# Designing a minibinder against a zinc finger CHC2-type domain-containing protein

The target is a zinc finger CHC2-type domain-containing protein from Eubacteriales.

Target sequence: MLRDDDIELVKSQVNMRMLAEHFGIRVYRNGLALCPFHNDRNPSMKVHSGYLEHDGYYCWACGAGGTIFNFVMDYCNLDFEAAVKYIAGAFGVRITGEQELSQEEKVKIFHQKRRRELEVELRTLSIQALSLLSKKIRLYERLQHCVEPFGELFCWISNQLPLLQGQWEELFEELYSKKGVGRIG

Starting binder: MKEKAIKILIKALKEDPEAIKLLLKMLEESKKSDGSSEEQRRMLKRFIEAMIESMKESKEILEKLLKQ

Here is the predicted structure of the unmutated complex.
């Protein structure tokens, strides 16, 4: 059972920048980070850290925001009590209430962290695939202008280009589609 | 997104060899012609090299996606 003193102790020792770094989220000097709660290629999450009264986060693209506790609740899919225990354990804050997370909570944290890591890797590889497809489309366009009109290669390229462009559009939409909340692809 | 990226890369690896075959055919035919320019042959070689490099990159990205 958590006590109010335990909650205040954690808040006094852990700020949002420390928490973001713990989860491997880069926070730039201007306080911006890529929001982990939706898909965007631009940092849209403001991290407010280092002040006793203004610690937290807010993403203007999807509206996610709150305290360090709200972040862990959403990022790890934990209730408030588990989020406080997680943060206390991760940063060495000794609380007087029960500090041990249940085995079920530990499994949730592991799977959510792994899932988010895989999502980042998949997005990175998909962006690389989109870039490569863009380069290929440009290469084919240049080649088509350099070969005999209506010759064998010209016609082959003419058949391929619309298909490649369609695939580019589909992957681009998957990567950069927004509805205010991130999509699982 | 993963499935779409995989399908794109597989299709590219199936189709890029066809483009290379056509480029090689054109390059071989240019060697037999008295009227072919050396500039055109250099251009064809550059495209073949670019296509081969594209295939290598496609294969590398595909292998990483399949291991996820």

All structures here were computed, and every verdict on binding comes from those models rather than from measurement.

## Step 1: F47W+S54N

The binder bearing F47W+S54N was predicted to perform about like the starting design. Phe47, in the binder's second helix, lay against the target's Leu139, Arg142 and Leu143, and tryptophan kept the same partners, suggesting room for a larger ring. Ser54 had only grazed target Leu132, whereas asparagine hydrogen-bonded to its backbone. Elsewhere, binder Glu15 lost contact with target Trp156, and binder Met51 with target Leu139. Gains and losses may have cancelled, and neither swap was kept.

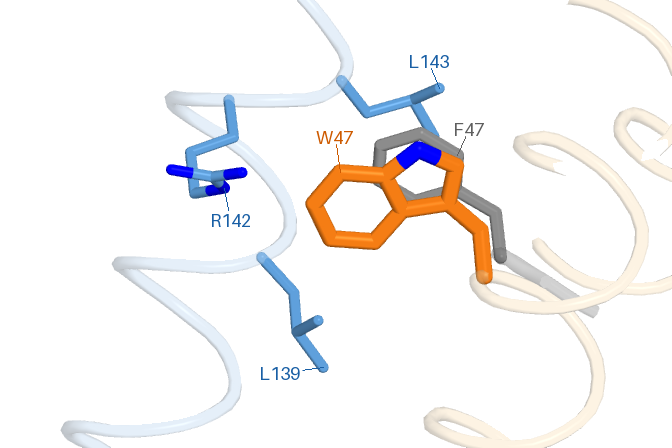
F47W beside target Leu139, Arg142 and Leu143, with the old side chain in gray, the new one in orange and target residues in blue. Throughout, dashed lines are the polar contacts of just the one model drawn; some don't hold up in repeat predictions, and the text doesn't count them.

## Step 2: F47Q+I61V

Introducing F47Q+I61V lowered the predicted affinity, and the binder could not be placed reliably on the target. Glutamine put a polar amide where Phe47 had covered a largely greasy patch. Valine shortened Ile61, which had rested on target Gln128 farther along the second helix. Losing the ring seemed the larger insult, but the swaps were not tested apart.

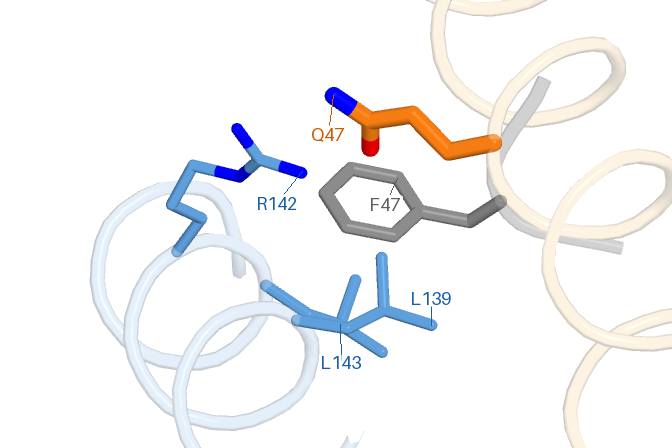
F47Q, overlaid on the earlier design's pose, with target Leu139, Arg142 and Leu143.

## Step 3: M51Y+E57W

Predicted affinity following M51Y+E57W turned out lower, with no trustworthy model of the complex. The binder's flexible Met51 had fitted against target Leu139 and Tyr140, while its Glu57 touched target Leu132 and formed a salt bridge with Lys135. Both became bulky, rigid aromatics. Crowding or the missing charge pair could have been responsible.

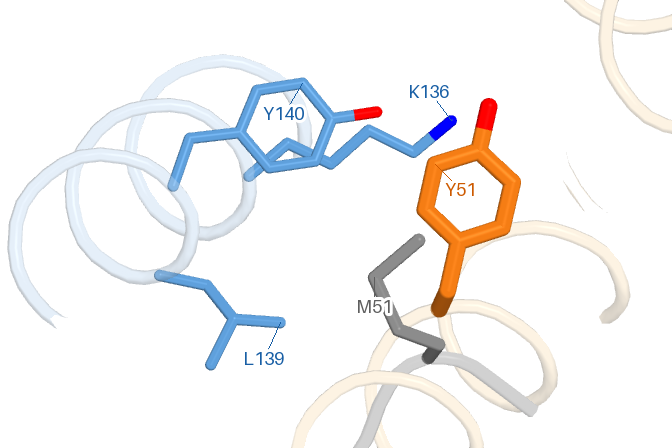
M51Y with target Lys136, Leu139 and Tyr140.

## Step 4: E15D+A19F+L22K+Q68E

When introduced into the binder, E15D+A19F+L22K+Q68E impaired predicted binding and left its position uncertain. Glu15, Ala19 and Leu22, along the binder's first helix, had all touched target Trp156, with Leu22 also reaching Glu152 and Leu153. The swaps shortened, enlarged and charged these side chains, respectively.

At the binder's tail, Gln68 had hydrogen-bonded to target Glu121 and the backbone of Leu118. Glutamate cannot donate such bonds and might repel Glu121. No single swap could be blamed.

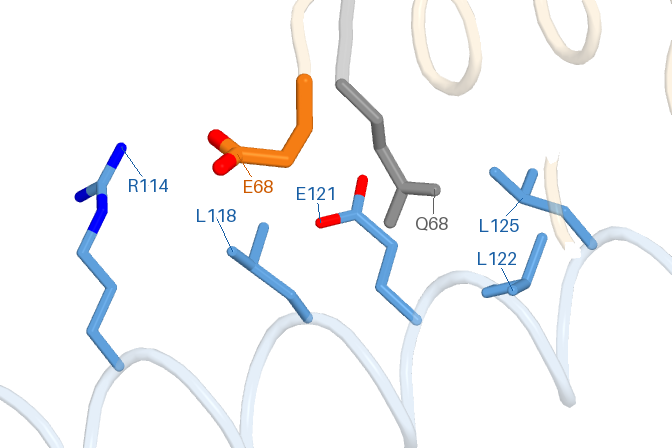
Q68E with target Arg114, Leu118, Glu121, Leu122 and Leu125.

## Step 5: E15G+L22M+M51V+Q68L

The binder bearing E15G+L22M+M51V+Q68L underperformed the starting design in the predictions and had no dependable pose. Glycine removed the Glu15 side chain from target Trp156, and methionine reshaped the neighboring contact at binder position 22. Valine had less reach than Met51 toward target Leu139 and Tyr140, and leucine lacked the hydrogen-bonding amide of Gln68. Glycine and valine also favor helices less than the residues they replaced, so the cause remained open.

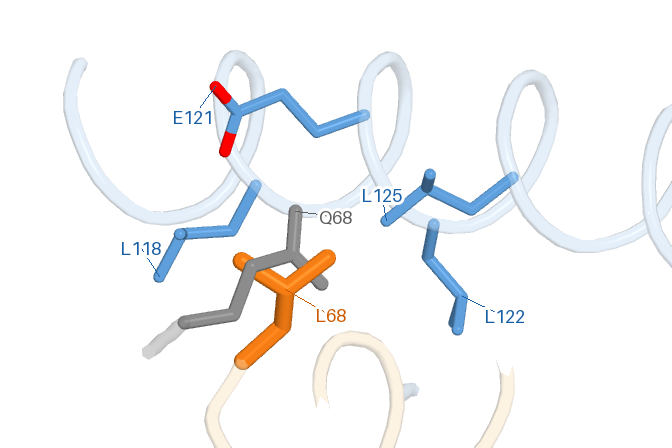
Q68L with target Leu118, Glu121, Leu122 and Leu125.

## Step 6: K7S+K25N+M43V+F47L

Introducing K7S+K25N+M43V+F47L reduced the computed affinity, and no convincing complex emerged. In the binder's first helix, Lys7 had merely brushed target Gln167, but Lys25 had formed a salt bridge with Glu152. In the second, Met43 had touched target Cys146, beside the Phe47 patch. Valine and leucine kept these positions hydrophobic but made them smaller, so thinner packing may have added to the loss of the charge pair.

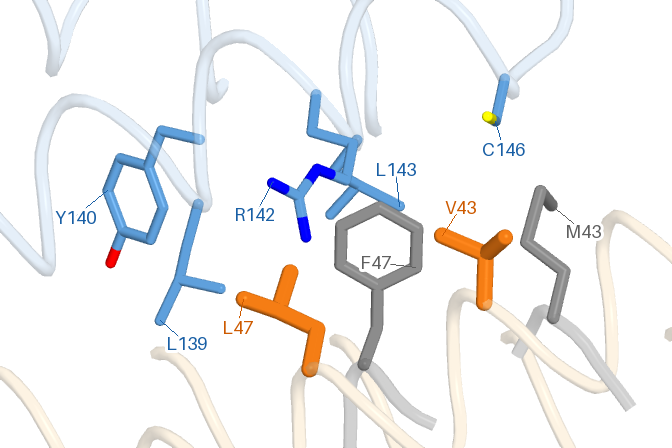
F47L and M43V with target Leu139, Tyr140, Arg142, Leu143 and Cys146.

## Step 7: K4A+I8K

Modelled affinity following K4A+I8K came out lower, again without a reliable placement. Early in the binder's first helix, Lys4 had paired with target Glu174, and Ile8 had nestled against Leu133, Gln167 and Leu171. Alanine gave up the salt bridge, while lysine brought a charge between the target's leucines. Burying an unpaired charge is costly, which made I8K a plausible but unproven cause. The starting binder remained the best design so far.

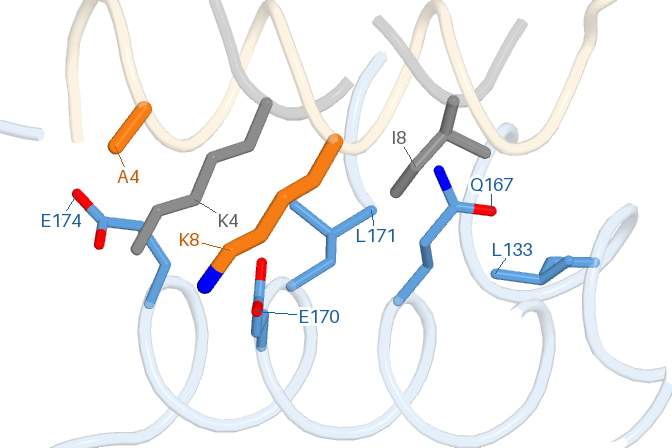
I8K and K4A, overlaid on the earlier design's pose, with target Leu133, Gln167, Glu170, Leu171 and Glu174.

## Step 8: D16S

On its own, D16S greatly improved predicted binding. Asp16, in the binder's first helix, had formed a salt bridge with target Lys136, and serine made a hydrogen bond to that lysine instead. Nearby, binder Lys11 gained a hydrogen bond to target Gln160 and packing against Leu164, and binder Glu15 gained a hydrogen bond to target Tyr140.

A salt bridge is not automatically the better contact, because charged groups must shed water to enter an interface. The small, neutral serine may have reduced that cost and let its neighbors settle more favorably. This became the best design so far, and later steps built on it.

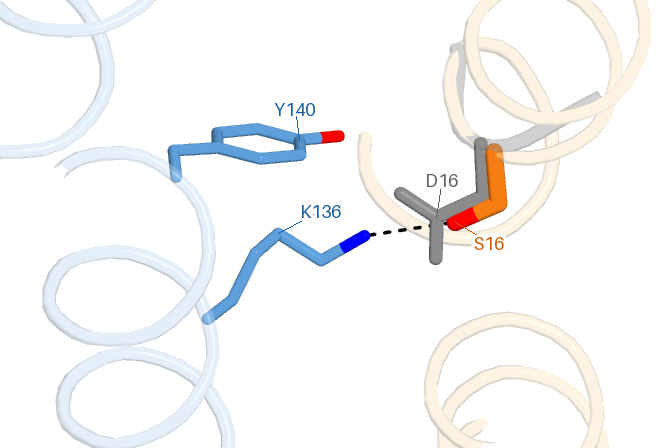
D16S with target Lys136 and Tyr140.

## Step 9: K4L+F47E

The binder bearing K4L+F47E was predicted to fall far short of the best design so far, and its pose was unresolved. Lys4 had lain along target Glu170 and Leu171 while pairing with Glu174, and leucine could offer packing but no charge. Glutamate at binder position 47 replaced a ring with an acid beside target Leu139 and Leu143. Target Arg142 was a possible partner, but any such pairing apparently failed to rescue the design.

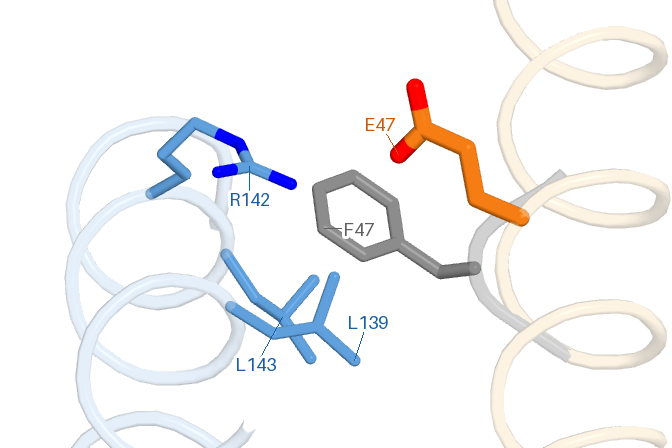
F47E, overlaid on the earlier design's pose, with target Leu139, Arg142 and Leu143.

## Step 10: E15G

Introducing E15G alone sharply lowered the predicted affinity, leaving no credible pose. In the best design so far, binder Glu15 formed a salt bridge with target Lys136, hydrogen-bonded to Tyr140, and packed against Tyr140 and Trp156. Glycine could do none of this, and its flexibility may also have loosened the first helix. Either effect could explain the drop.

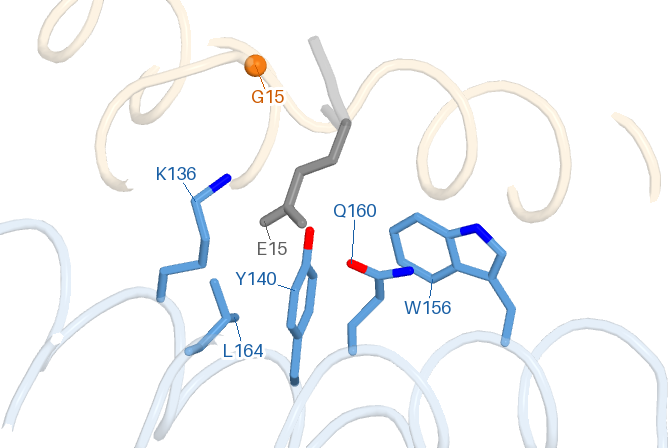
E15G, overlaid on the earlier design's pose, with target Lys136, Tyr140, Trp156, Gln160 and Leu164.

## Step 11: K4L+F47E+I61Y+Q68L

Computed affinity following K4L+F47E+I61Y+Q68L turned out far lower, with the binder's placement in doubt. The first two swaps repeated step 9. In addition, tyrosine may have crowded the site where binder Ile61 met target Leu125, Gln128 and Leu132, and leucine removed the amide of Gln68, which had bonded to the target's Leu118 backbone. Since the first pair had already fared so poorly, little could be learned about the additions.

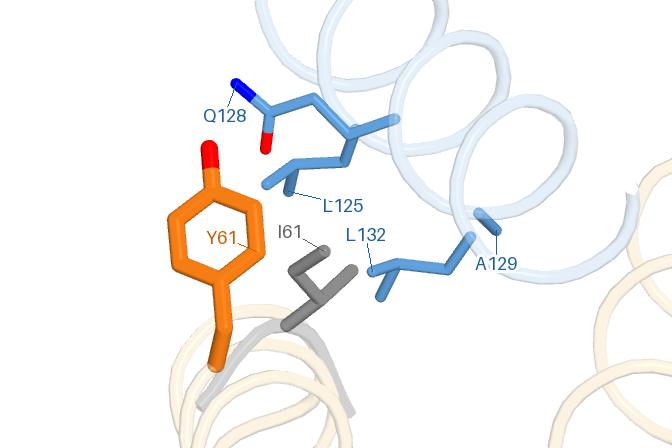
I61Y, overlaid on the earlier design's pose, with target Leu125, Gln128, Ala129 and Leu132.

## Step 12: A12R

As a lone swap, A12R severely impaired predicted binding, and no reliable complex was obtained. Ala12, in the binder's first helix, had made only glancing contact with target Lys136, so lost packing hardly explained the result. More likely, arginine was too large for the space or placed a positive charge too near that lysine. A residue with little contact can still matter by being small.

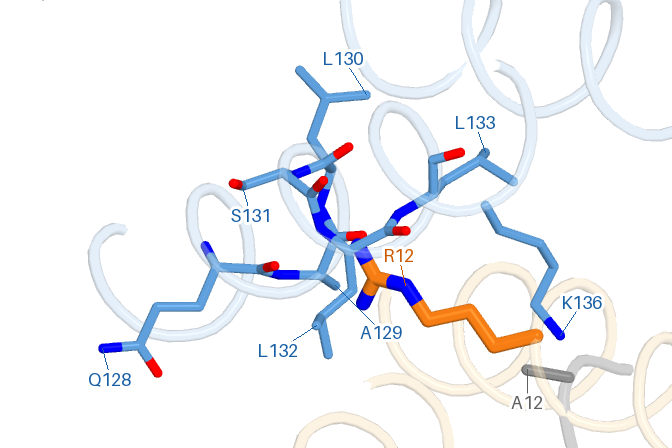
A12R, overlaid on the earlier design's pose, with nearby target residues including Ala129, Leu132, Leu133 and Lys136.

## Step 13: K4E

The binder bearing K4E did far worse in the predictions than the best design so far, and could not be positioned with confidence. Binder Lys4 had sat against target Glu170 and Leu171, with a salt bridge to Glu174. Reversing its charge brought an acid between the target's glutamates, so repulsion was a likely cause.

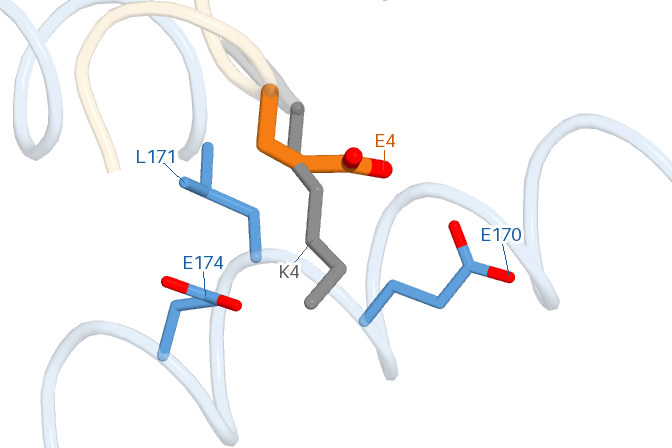
K4E with target Glu170, Leu171 and Glu174.

## Step 14: K4L+S58A

Introducing K4L+S58A raised the predicted affinity. Binder Leu4 packed against target Glu170, Leu171 and Glu174 without the former salt bridge. In the second helix, Ala58 only skimmed target Leu132, as serine had, although alanine may have steadied the helix. The gain came even though binder Ala5 lost contact with target Ser126, and binder Lys11 with target Gln160 and Leu164.

Neither swap could be credited alone, but the pair showed that position 4 did not need a positive charge. That pointed to F47E as the likelier problem in steps 9 and 11. Both swaps were carried forward in the new best design so far.

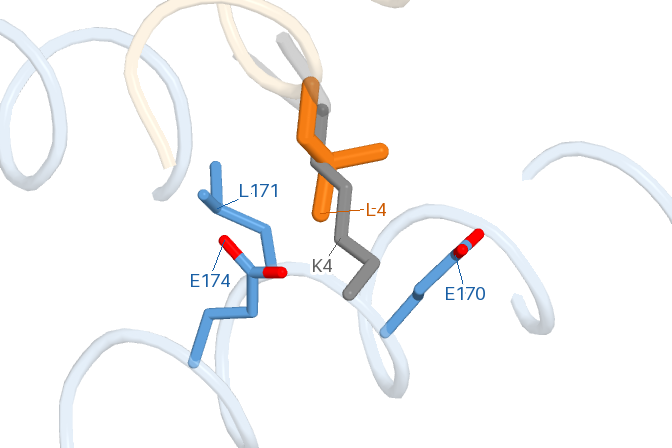
K4L with target Glu170, Leu171 and Glu174.

## Step 15: A19V

Predicted affinity following A19V was essentially unchanged. Valine touched target Trp156, as the binder's alanine had. Binder Lys11 regained its hydrogen bond to target Gln160, but binder Glu15 stopped packing against Tyr140, and binder Glu18 lost both its packing and its hydrogen bond with Trp156. The extra bulk seemed to rearrange contacts without a net benefit, and the swap was not kept.

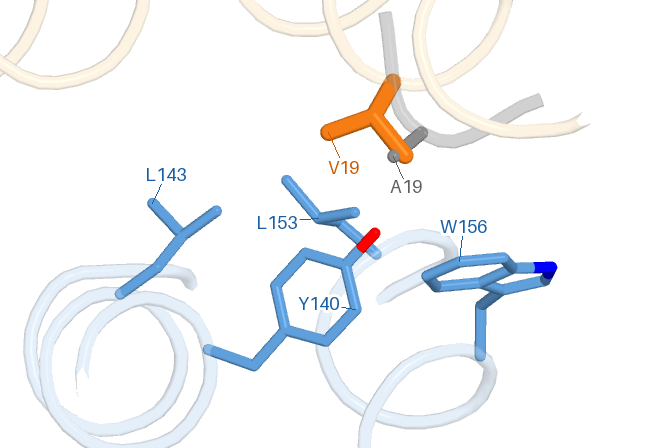
A19V with target Tyr140, Leu143, Leu153 and Trp156.

## Step 16: E18Y+A19V+S54Q+Q68L

Added to the best design so far, E18Y+A19V+S54Q+Q68L improved predicted binding. Binder Glu18 had packed against and hydrogen-bonded to target Trp156. Tyrosine kept the packing and bonded to Glu152 instead, a sensible use of an aromatic ring tipped with a hydroxyl. Val19 now reached target Tyr140 as well as Trp156.

In the second helix, Ser54 had scarcely reached target Leu132 and Lys136. The longer glutamine packed against both and against Lys135, to whose backbone it also hydrogen-bonded. At the tail, Leu68 gave up glutamine's contacts with target Leu118 and lay against Glu121 and Leu122.

Binder Lys11 recovered its bond to target Gln160, while Leu4 lost contact with target Glu174 and Glu15 lost its polar links to target Lys136 and Tyr140. Those links were evidently dispensable here. A19V alone had been neutral, so the gain probably depended on the other swaps or on the combination. All four were kept.

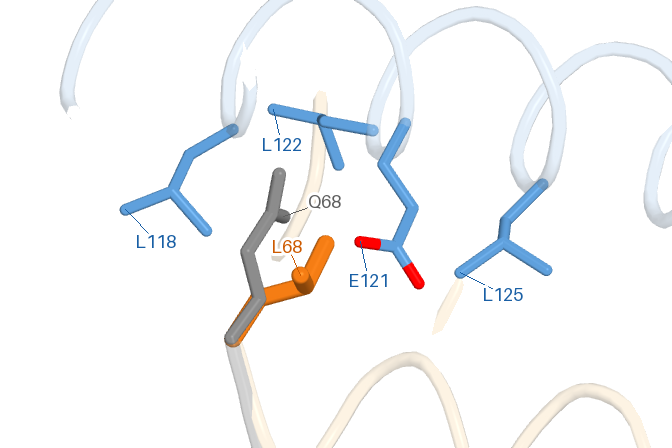
Q68L with target Leu118, Glu121, Leu122 and Leu125.

## The final design

The best design overall came from step 16 and carried K4L+D16S+E18Y+A19V+S54Q+S58A+Q68L. It was predicted to bind far better than the starting binder, with a confidently modelled interface.

Final binder: MKELAIKILIKALKESPYVIKLLLKMLEESKKSDGSSEEQRRMLKRFIEAMIEQMKEAKEILEKLLKL

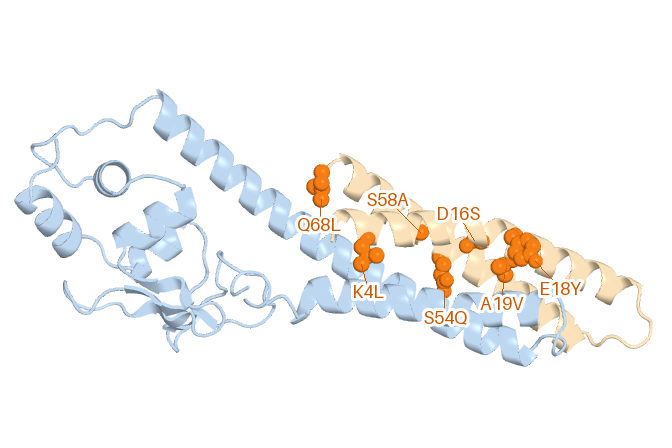
The final complex, with the target in pale blue, the binder in pale orange and side chains that differ from the start as orange spheres.

## What this target wants from a binder

The predictions favored two helices laying hydrophobic side chains along the target's leucine-rich helical surface. On the first helix, binder Leu4 and Ile8 covered target Leu171, while Glu15, Tyr18 and Val19 gathered around Trp156, and Leu22 met Leu153. On the second, binder Phe47 and Met51 covered the region of target Leu139, and Ile61 and Leu65 lay on Leu125. Position 47 appeared to prefer an aromatic ring: tryptophan was tolerated, whereas every variant with glutamine, leucine or glutamate there fared worse, though always alongside other swaps.

Near target Lys136, the models favored small residues, with alanine at binder position 12 and serine at 16. Serine in place of aspartate was the only isolated swap to give a predicted gain, and a large one. Tyr18 and Gln54 combined packing with hydrogen bonding, but were supported only as part of a group.

The clearest things to avoid, according to the predictions, were glutamate at binder position 4, arginine at 12 and glycine at 15. Charges at the hydrophobic positions 8, 22 and 47 also looked unfavorable, on less direct evidence. Salt bridges at positions 4, 15 and 16 all disappeared in steps that improved predicted binding, suggesting that fit mattered more there than charge pairing.